# Designing a nanobody against an AsnC family protein

The nanobody covers a positively charged helix and a neighbouring strand on its target, a putative AsnC family transcriptional regulator from Thermoproteaceae.

Target sequence: MEAVVFLNVDIGAEDRVMEELAAIPEVKAVYFVYGPYDIIIKIDAPDIEKIRSIVRDKVRKIEGIRSTTTLVVAKSHVKTSPPHA

Starting nanobody: EVQLVESGGGLVQPGGSLRLSCAASGFTFSDYFMSWVRQAPGKGLEWIGRITTGGSAYYNPSLESLVTISRDNSKNTLYLQMNSLRAEDTATYYCARDDDDFNYYGDISADYWGQGTTVTVSS

This is the structural model for those sequences.
Amino acid sequence: MEAVVFLNVDIGAEDRVMEELAAIPEVKAVYFVYGPYDIIIKIDAPDIEKIRSIVRDKVRKIEGIRSTTTLVVAKSHVKTSPPHA
Amino acid sequence: EVQLVESGGGLVQPGGSLRLSCAASGFTFSDYFMSWVRQAPGKGLEWIGRITTGGSAYYNPSLESLVTISRDNSKNTLYLQMNSLRAEDTATYYCARDDDDFNYYGDISADYWGQGTTVTVSS
């Protein structure tokens, strides 16, 4: 099960927050973006309750995060490169 | 059981100040972001602000100059300081346990709410 989490962070905290997010095992991608949010992450977890606990216990513990908004993925199409031999 | 109990509301004159308290029980208070929300008579809910587990506060821009949110994790208590109150600040004020916004339209993300405390600003 995948979720996309939209974050706003304190000015000047972006690089540090991205590094701390990337260190969370369940976080599979970290993007710094333009628009109404600062950072977007992808989380992979078994169920919605695990996603909630990851956001509460790991993501929200990072200093400099102003807000989080989670969207649970209903369907996805992801293109990946074939494994290299 | 999760409980949130607001107190400190009442009648105050325009230009006055008021401090609201929210006593939390039934959960590990220090693990949660907490929010203050208000509802003026006949209006929808208005998010006031949020405070992180580490004590950093973030506010609705329209209210930022009027309010200060703080917390005391050793007392399981959330506070709202309001200054320079106006008649338009008359509302019921709610303490809420902030649990991530599972939609991208709302600033209000809460799984448990208090019963509210009423503030009336009138001369």
């Amino acid at each position: 099960m995948e979720a996309v989490v939209f974050l706003n962070v304190d000015i000047g905290a972006e690089d540090r927050v991205m590094e701390e997010l990337a260190a969370i095992p369940e976080v599979k991608a970290v993007y710094f973006v333009y628009g109404p949010y600062d950072i977007i992450i992808k989380i992979d977890a078994p169920d919605i309750e695990k996603i909630r606990s990851i956001v509460r216990d790991k993501v929200r513990k990072i200093e400099g995060i102003r807000s989080t908004t989670t969207l649970v993925v209903a369907k996805s199409h992801v293109k990946t490169s074939p494994p290299h031999a | 059981e999760v409980q949130l109990v607001e107190s400190g509301g009442g009648l105050v004159q325009p230009g006055g100040s008021l401090r609201l308290s929210c006593a939390a029980s039934g959960f590990t208070f220090s693990d949660y972001f907490m929010s203050w929300v208000r509802q003026a008579p006949g209006k929808g809910l208005e998010w006031i602000g949020r405070i992180t587990t580490g004590g950093s506060a973030y506010y609705n821009p329209s209210l930022e100059s009027l309010v200060t949110i703080s917390r005391d994790n050793s007392k399981n208590t959330l506070y709202l300081q309001m200054n320079s109150l106006r008649a338009e600040d008359t509302a019921t004020y709610y303490c809420a346990r902030d649990d991530d916004d599972f939609n991208y339209y709302g600033d209000i993300s809460a799984d448990y709410w208090g019963q509210g405390t009423t503030v009336t600003v009138s001369s």

All structures and outcomes here come from computation, not laboratory measurement. Each trial makes replacements in the template, the best design so far, and is compared with it. Numbering is sequential along each chain and follows no antibody scheme.

## 1. Y58->E/S109->W

Problem: Binder Y58 in CDR2 hydrogen-bonds to target D10 and rests against D10 and R66, while binder S109 in CDR3 grazes target R60. Does Y58->E/S109->W bring stronger predicted binding than the template's?

Solution: No, predicted binding weakens, and the template stays. No reliable pose emerges. Glutamate may repel target D10, though the bulky tryptophan could also contribute.

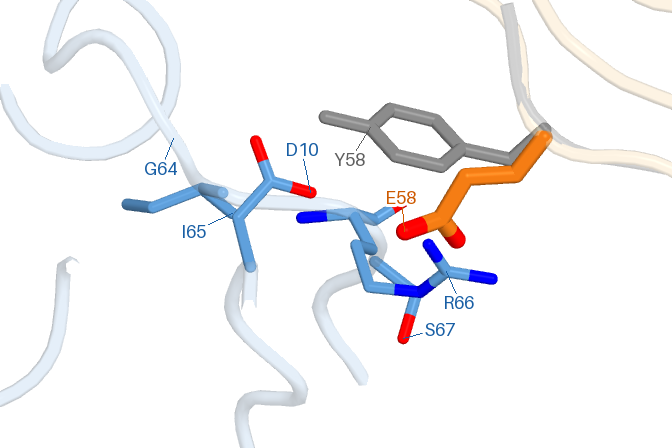
Y58->E, overlaid on the template's pose near target D10 and R66, with the old side chain gray, the new one orange and target residues blue. The close-ups each come from a single predicted structure, whose polar contacts are dashed; the discussion ignores those that don't recur across predictions.

## 2. F33->E/S109->D

Problem: Binder F33 in CDR1 lies against target R60, which binder S109 only brushes. Does F33->E/S109->D improve or worsen modelled binding?

Solution: It worsens modelled binding and is dropped. The pose is uncertain, but added negative charge near the arginine apparently cannot substitute for aromatic packing.

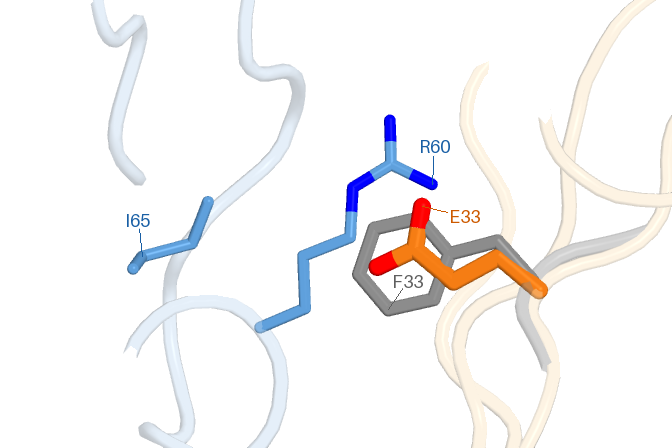
F33->E, overlaid on the template's pose beside target R60 and I65.

## 3. D100->Y

Problem: Binder D100 in CDR3 touches target V55 and hydrogen-bonds along the target strand from T68 to T70. Should I prioritize D100->Y?

Solution: No, predicted binding falls, with no dependable pose. A large ring probably cannot fit where the small carboxylate meets threonine hydroxyls and backbone.

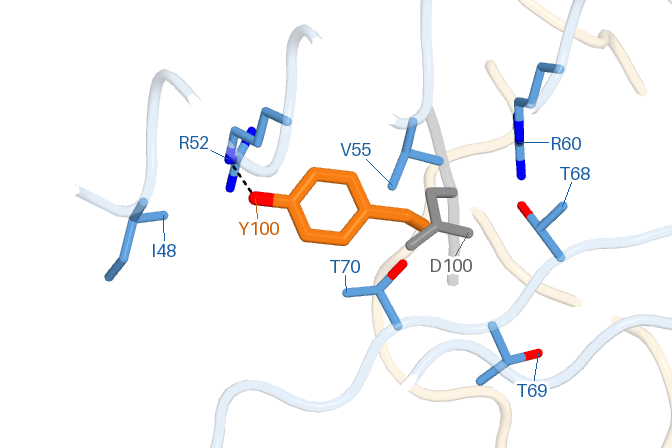
D100->Y among target R52, V55, R60 and T68 to T70.

## 4. D31->G/D98->T

Problem: Binder D31 in CDR1 forms a salt bridge with target K61. Binder D98 in CDR3 holds target R60 by a salt bridge and a backbone hydrogen bond. Which way does computed affinity move with D31->G/D98->T?

Solution: Downward, so the template stands. The binder's placement is uncertain. Both replacements remove negative charge facing the basic helix, a plausible shared cause.

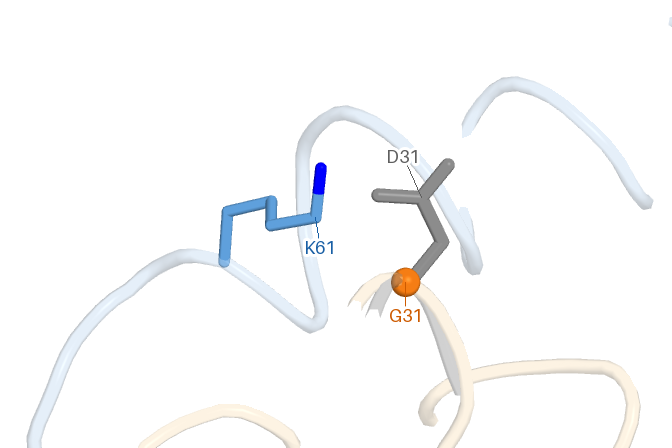
D31->G, overlaid on the template's pose beside target K61.

## 5. T52->W/D101->L

Problem: Binder T52 in CDR2 grazes target I65. Binder D101 in CDR3 pairs backbone to backbone with target T68 and touches T69. Does T52->W/D101->L weaken predicted binding?

Solution: Yes, it does, and neither is kept. Without a trustworthy pose, crowding by tryptophan and a poor match between leucine and the polar strand both remain possible.

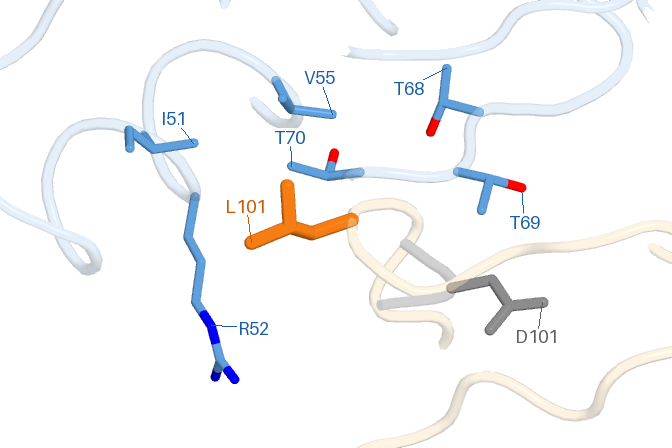
D101->L, overlaid on the template's pose near target R52 and T68 to T70.

## 6. R50->L/Y58->F

Problem: Binder R50 in CDR2 sits near the like charge of target R60, and binder Y58 hydrogen-bonds to target D10. Does R50->L/Y58->F bring stronger modelled binding?

Solution: No, modelled binding weakens, and the pose is unresolved. Any relief from repulsion may be outweighed by losing the tyrosine hydroxyl or a structural role of the arginine.

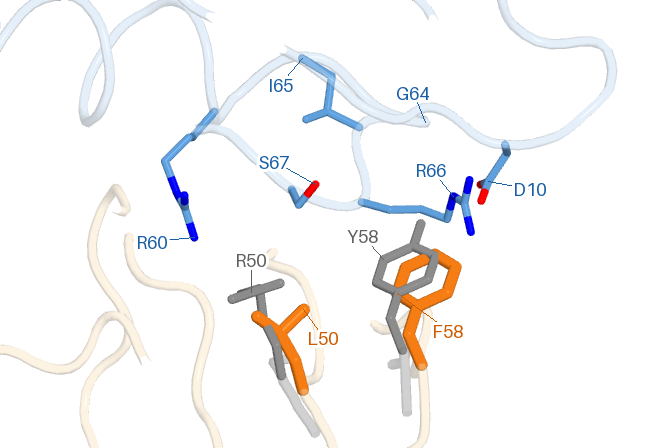
R50->L/Y58->F near target D10, R60 and R66.

## 7. Y32->W/Y58->K

Problem: Binder Y32 in CDR1 leans on target R56, while binder Y58 contacts target D10 and R66. Does Y32->W/Y58->K improve or worsen predicted binding?

Solution: It worsens it, leaving no convincing pose. Lysine could pair with target D10, but it lacks the ring and may repel target R66. Tryptophan's share is unknown.

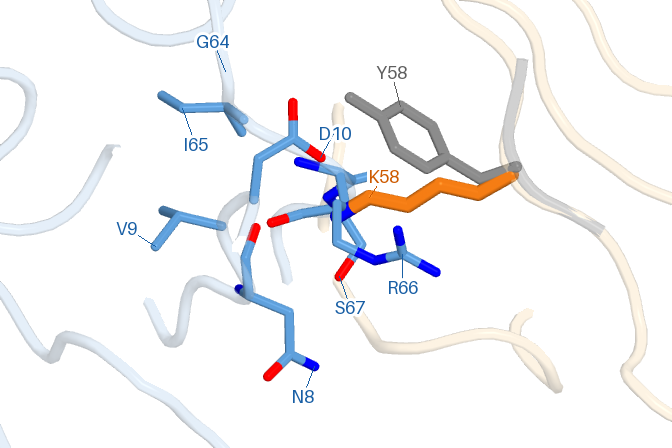
Y58->K, overlaid on the template's pose near target D10, I65 and R66.

## 8. D98->F/D100->Y

Problem: Binder D98 pairs with target R60, and binder D100 hydrogen-bonds to target T68 to T70. Does D98->F/D100->Y deserve priority?

Solution: No, expected binding falls. The model cannot place this variant reliably, plausibly because bulky rings replace compact acids suited to arginine and threonine partners.

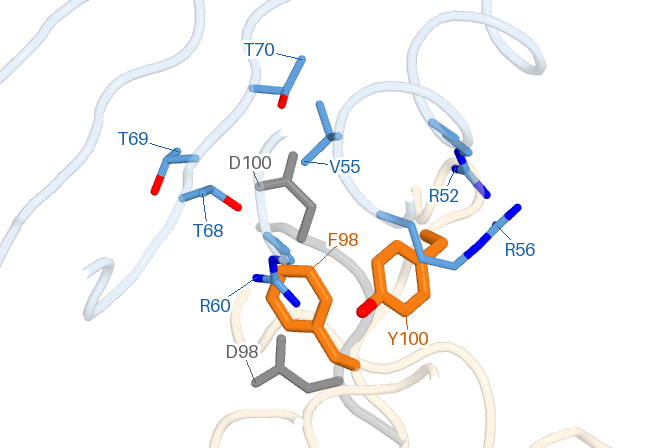
D98->F/D100->Y, overlaid on the template's pose near target R60 and T68 to T70.

## 9. T52->Y/N103->G

Problem: Binder T52 skims target I65, and binder N103 in CDR3 skims target T70. Which way does predicted affinity move with T52->Y/N103->G?

Solution: Downward, so the starting design remains the template. The new pose is uncertain, and such faint original contacts do not explain the loss.

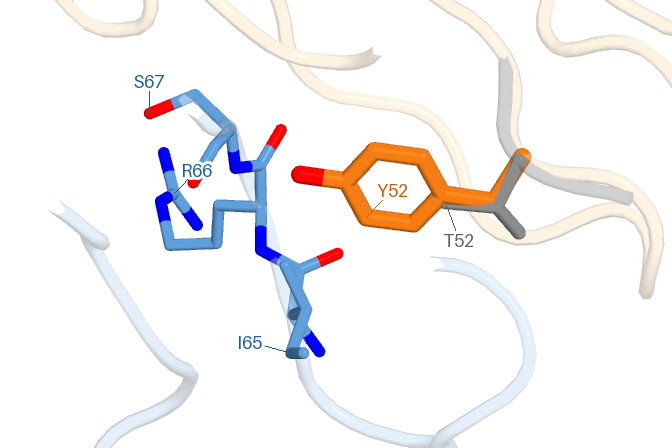
T52->Y, overlaid on the template's pose beside target I65, R66 and S67.

## 10. Y32->L/S56->R

Problem: Binder Y32 rests on target R56, while binder S56 in CDR2 just reaches target E63. Does Y32->L/S56->R weaken predicted binding?

Solution: No, it greatly strengthens predicted binding and becomes the template. Binder L32 still rests on target R56, and the binder's new R56 forms a salt bridge with target D10. Binder D101 gains hydrogen bonds to target T68 and T70. Meanwhile, binder D31 loses its bridge to target K61, and binder D100 loses contact with target V55 and a hydrogen bond to T68. The new salt bridge is a likely contributor, though neither replacement is tested alone.

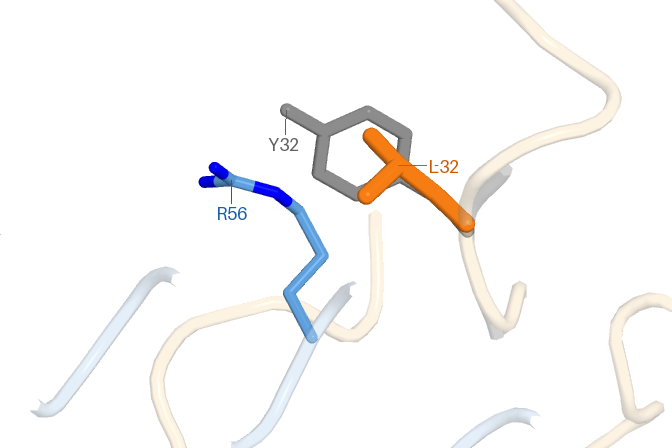
Y32->L beside target R56.

## 11. D101->N/S109->G

Problem: Binder D101 now lies along target T68 to T70, hydrogen-bonding at both ends, and binder S109 grazes target R60. Does D101->N/S109->G bring stronger computed binding?

Solution: No, computed binding weakens sharply, and the pair is dropped. Binder N101 has only a backbone bond to target T68 and packing against T69, while binder G109 makes no lasting contact. Binder D100 gains contacts with target V55 and T70, but binder Y104 leaves target L71. The carboxylate may organize this loop, although glycine could also loosen it.

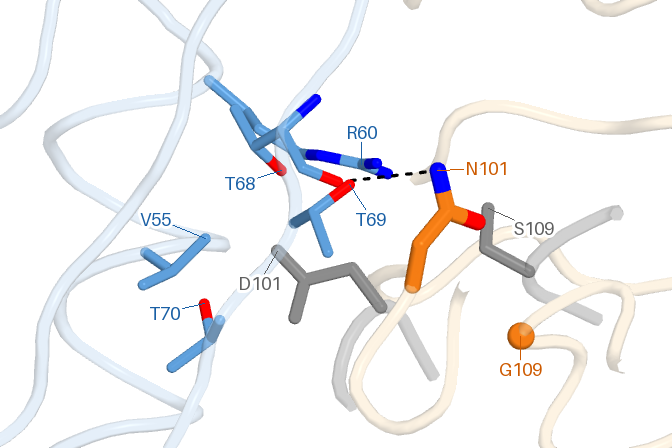
D101->N/S109->G near target V55, R60 and T68 to T70.

## 12. Y58->F

Problem: Binder Y58 hydrogen-bonds to target D10 and nestles against D10, I65 and R66. Does Y58->F alone improve or worsen predicted binding?

Solution: It worsens it greatly, and no reliable pose remains. Only the hydroxyl is removed, suggesting that its bond to target D10 matters. Every earlier replacement here also lacks that group.

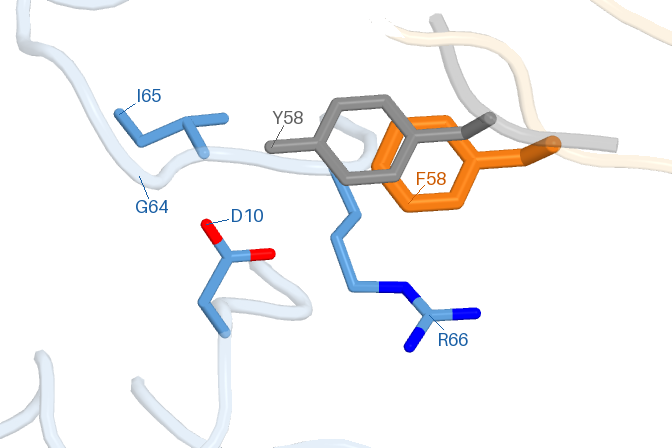
Y58->F beside target D10, G64, I65 and R66.

## 13. D101->A

Problem: Binder D101 hydrogen-bonds to target T68 and T70 in this template. Should I prioritize D101->A?

Solution: No, predicted binding falls steeply. Binder A101 lies against target R52 instead, binder D100 picks up target R60 and T68, and binder F102 loses target I51 and T70. Alanine cannot make side-chain hydrogen bonds, and the loop apparently shifts without recovering their value.

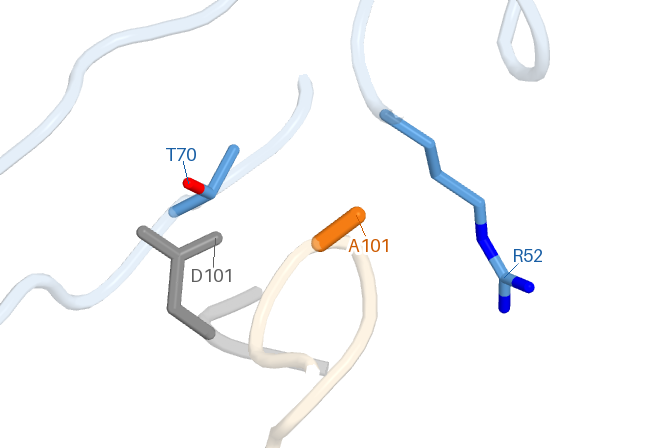
D101->A near target R52 and T70, with the old binder overlaid on the new pose.

## 14. F33->W

Problem: Binder F33 lies against target R60. Which way does modelled affinity move with F33->W?

Solution: Upward, and this becomes the template. Binder W33 keeps that packing, hydrogen-bonds to the backbone of target R60 and extends across target I65, R66 and S67. Binder R50 also loses its close approach to the like-charged target R60. The larger ring, with its hydrogen-bond donor, seems well suited to spanning helix and strand.

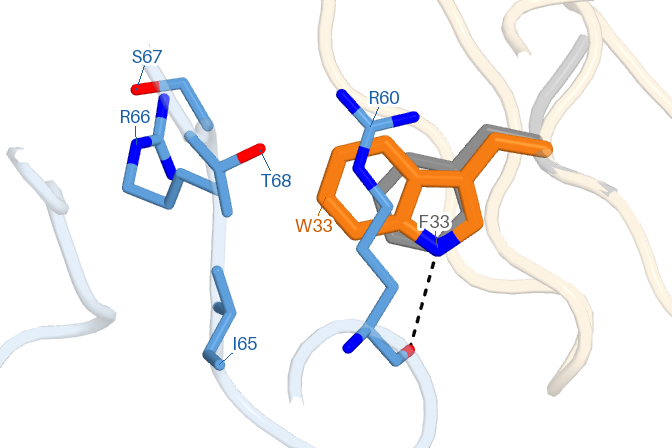
F33->W against target R60 and I65 to T68.

## 15. D98->E

Problem: Binder D98 holds target R60 through a salt bridge and a backbone hydrogen bond. Does D98->E weaken predicted binding?

Solution: Yes, it does, so aspartate stays. Binder E98 keeps the salt bridge but loses the backbone bond, and binder D99 loses its backbone bond to target R52. Charge is unchanged, so the extra length probably displaces the loop.

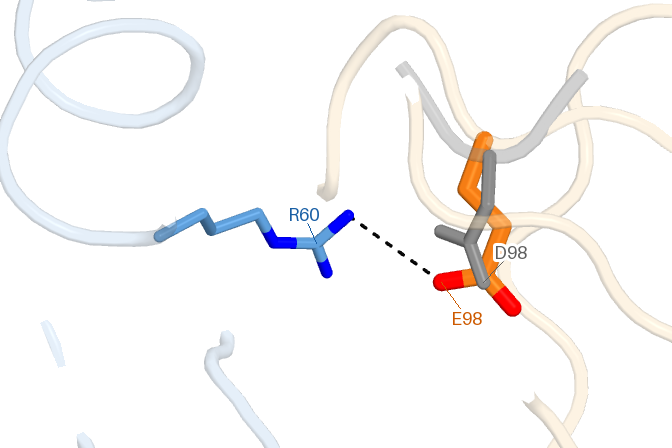
D98->E beside target R60.

## 16. R56->K/D111->E

Problem: Binder R56 bridges to target D10, near the like charge of target R66. Binder D111 in CDR3 bridges to target R52. Does R56->K/D111->E bring stronger predicted binding?

Solution: No, predicted binding weakens, and neither is kept. Binder K56 scarcely reaches target D10, and binder E111 has no stable contact. Binder D99 also loses its backbone bond to target R52, and binder Y104 its packing against target T69. Both salt bridges vanish despite conserved charges, suggesting that shape and reach matter.

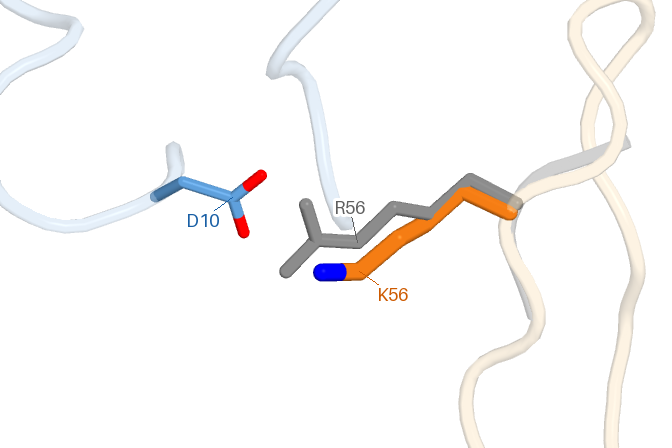
R56->K beside target D10.

## 17. Y104->P

Problem: Binder Y104 in CDR3 covers target T69 and hydrogen-bonds to the backbone of target T70. Does Y104->P improve or worsen computed binding?

Solution: It worsens it greatly, so tyrosine stays. Proline makes no persistent target contact, and binder D99 loses its backbone bond to target R52. Losing the ring and hydroxyl probably hurts, and proline may also distort the loop.

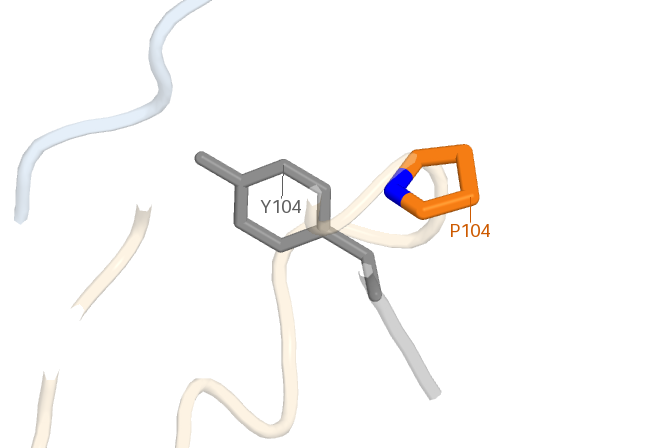
Y104->P, with the old binder overlaid on the new pose and no target residue near enough to draw.

## 18. L32->Y/D101->T

Problem: Binder L32 rests on target R56. In the template carrying W33, binder D101 has left the strand and only brushes target R52. Should I prioritize L32->Y/D101->T?

Solution: Yes, predicted binding rises, and both are kept. The restored Y32 adds a hydrogen bond to its packing against target R56. Binder T101 lies against target R52 and bonds to it through its own backbone.

Elsewhere, binder D31 regains target K61 but nears the like-charged target D57. Binder D99 gains packing against target R52 while losing its backbone bond there and a salt bridge to target R56, and binder F102 loses target I51. Position 101 may now accept change because it no longer holds the strand, but the gain cannot be assigned to either replacement.

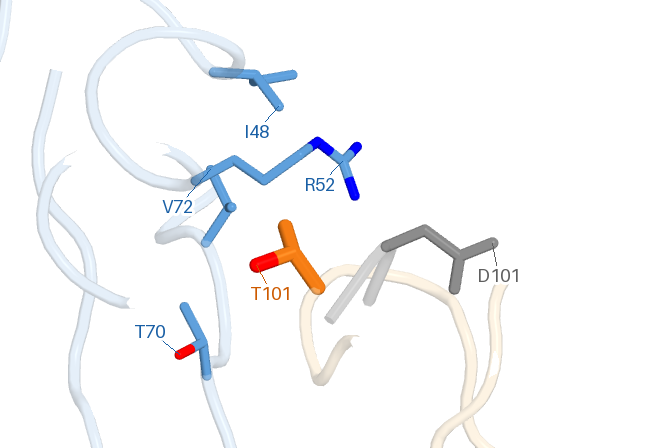
D101->T near target I48, R52, T70 and V72.

## What this target wants from a binder

The best design carries F33->W/S56->R/D101->T. It has a confidently modelled interface and is predicted to bind far better than the start.

Final nanobody: EVQLVESGGGLVQPGGSLRLSCAASGFTFSDYWMSWVRQAPGKGLEWIGRITTGGRAYYNPSLESLVTISRDNSKNTLYLQMNSLRAEDTATYYCARDDDTFNYYGDISADYWGQGTTVTVSS

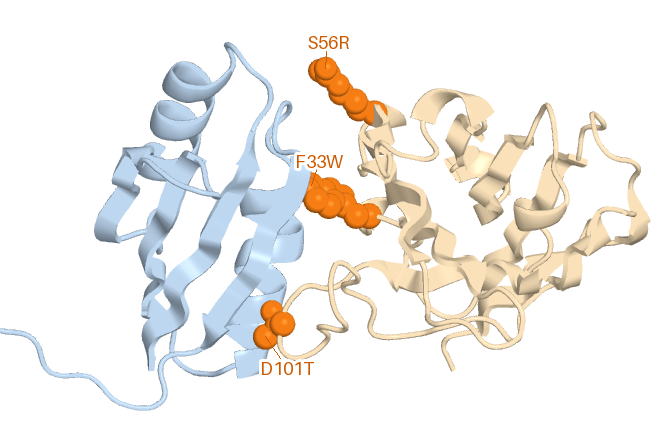
The final complex, with the target pale blue, the binder pale orange and side chains that differ from the start as orange spheres.

Along the basic helix, the predictions favor aspartates: binder D31 faces target K61, binder D98 faces target R60, and binder D99 faces target R52. Binder Y32 and T101 add packing and hydrogen bonds to the helix's arginines. Against the threonine-rich strand, the predictions favor the compact acid D100 and the aromatic Y104, with binder F102 covering the hydrophobic target residues I48 and V72.

Between helix and strand, they favor tryptophan at binder position 33. Around target D10, they favor binder Y58 with its hydroxyl and, less directly tested, arginine at binder position 56.

The predictions argue against bulky rings in place of the CDR3 aspartates, proline at 104, and removing the acid at 101 while it holds the strand. They also discourage treating similar residues as interchangeable, since one missing hydroxyl at 58 or one extra methylene at 98 is enough to lower predicted binding.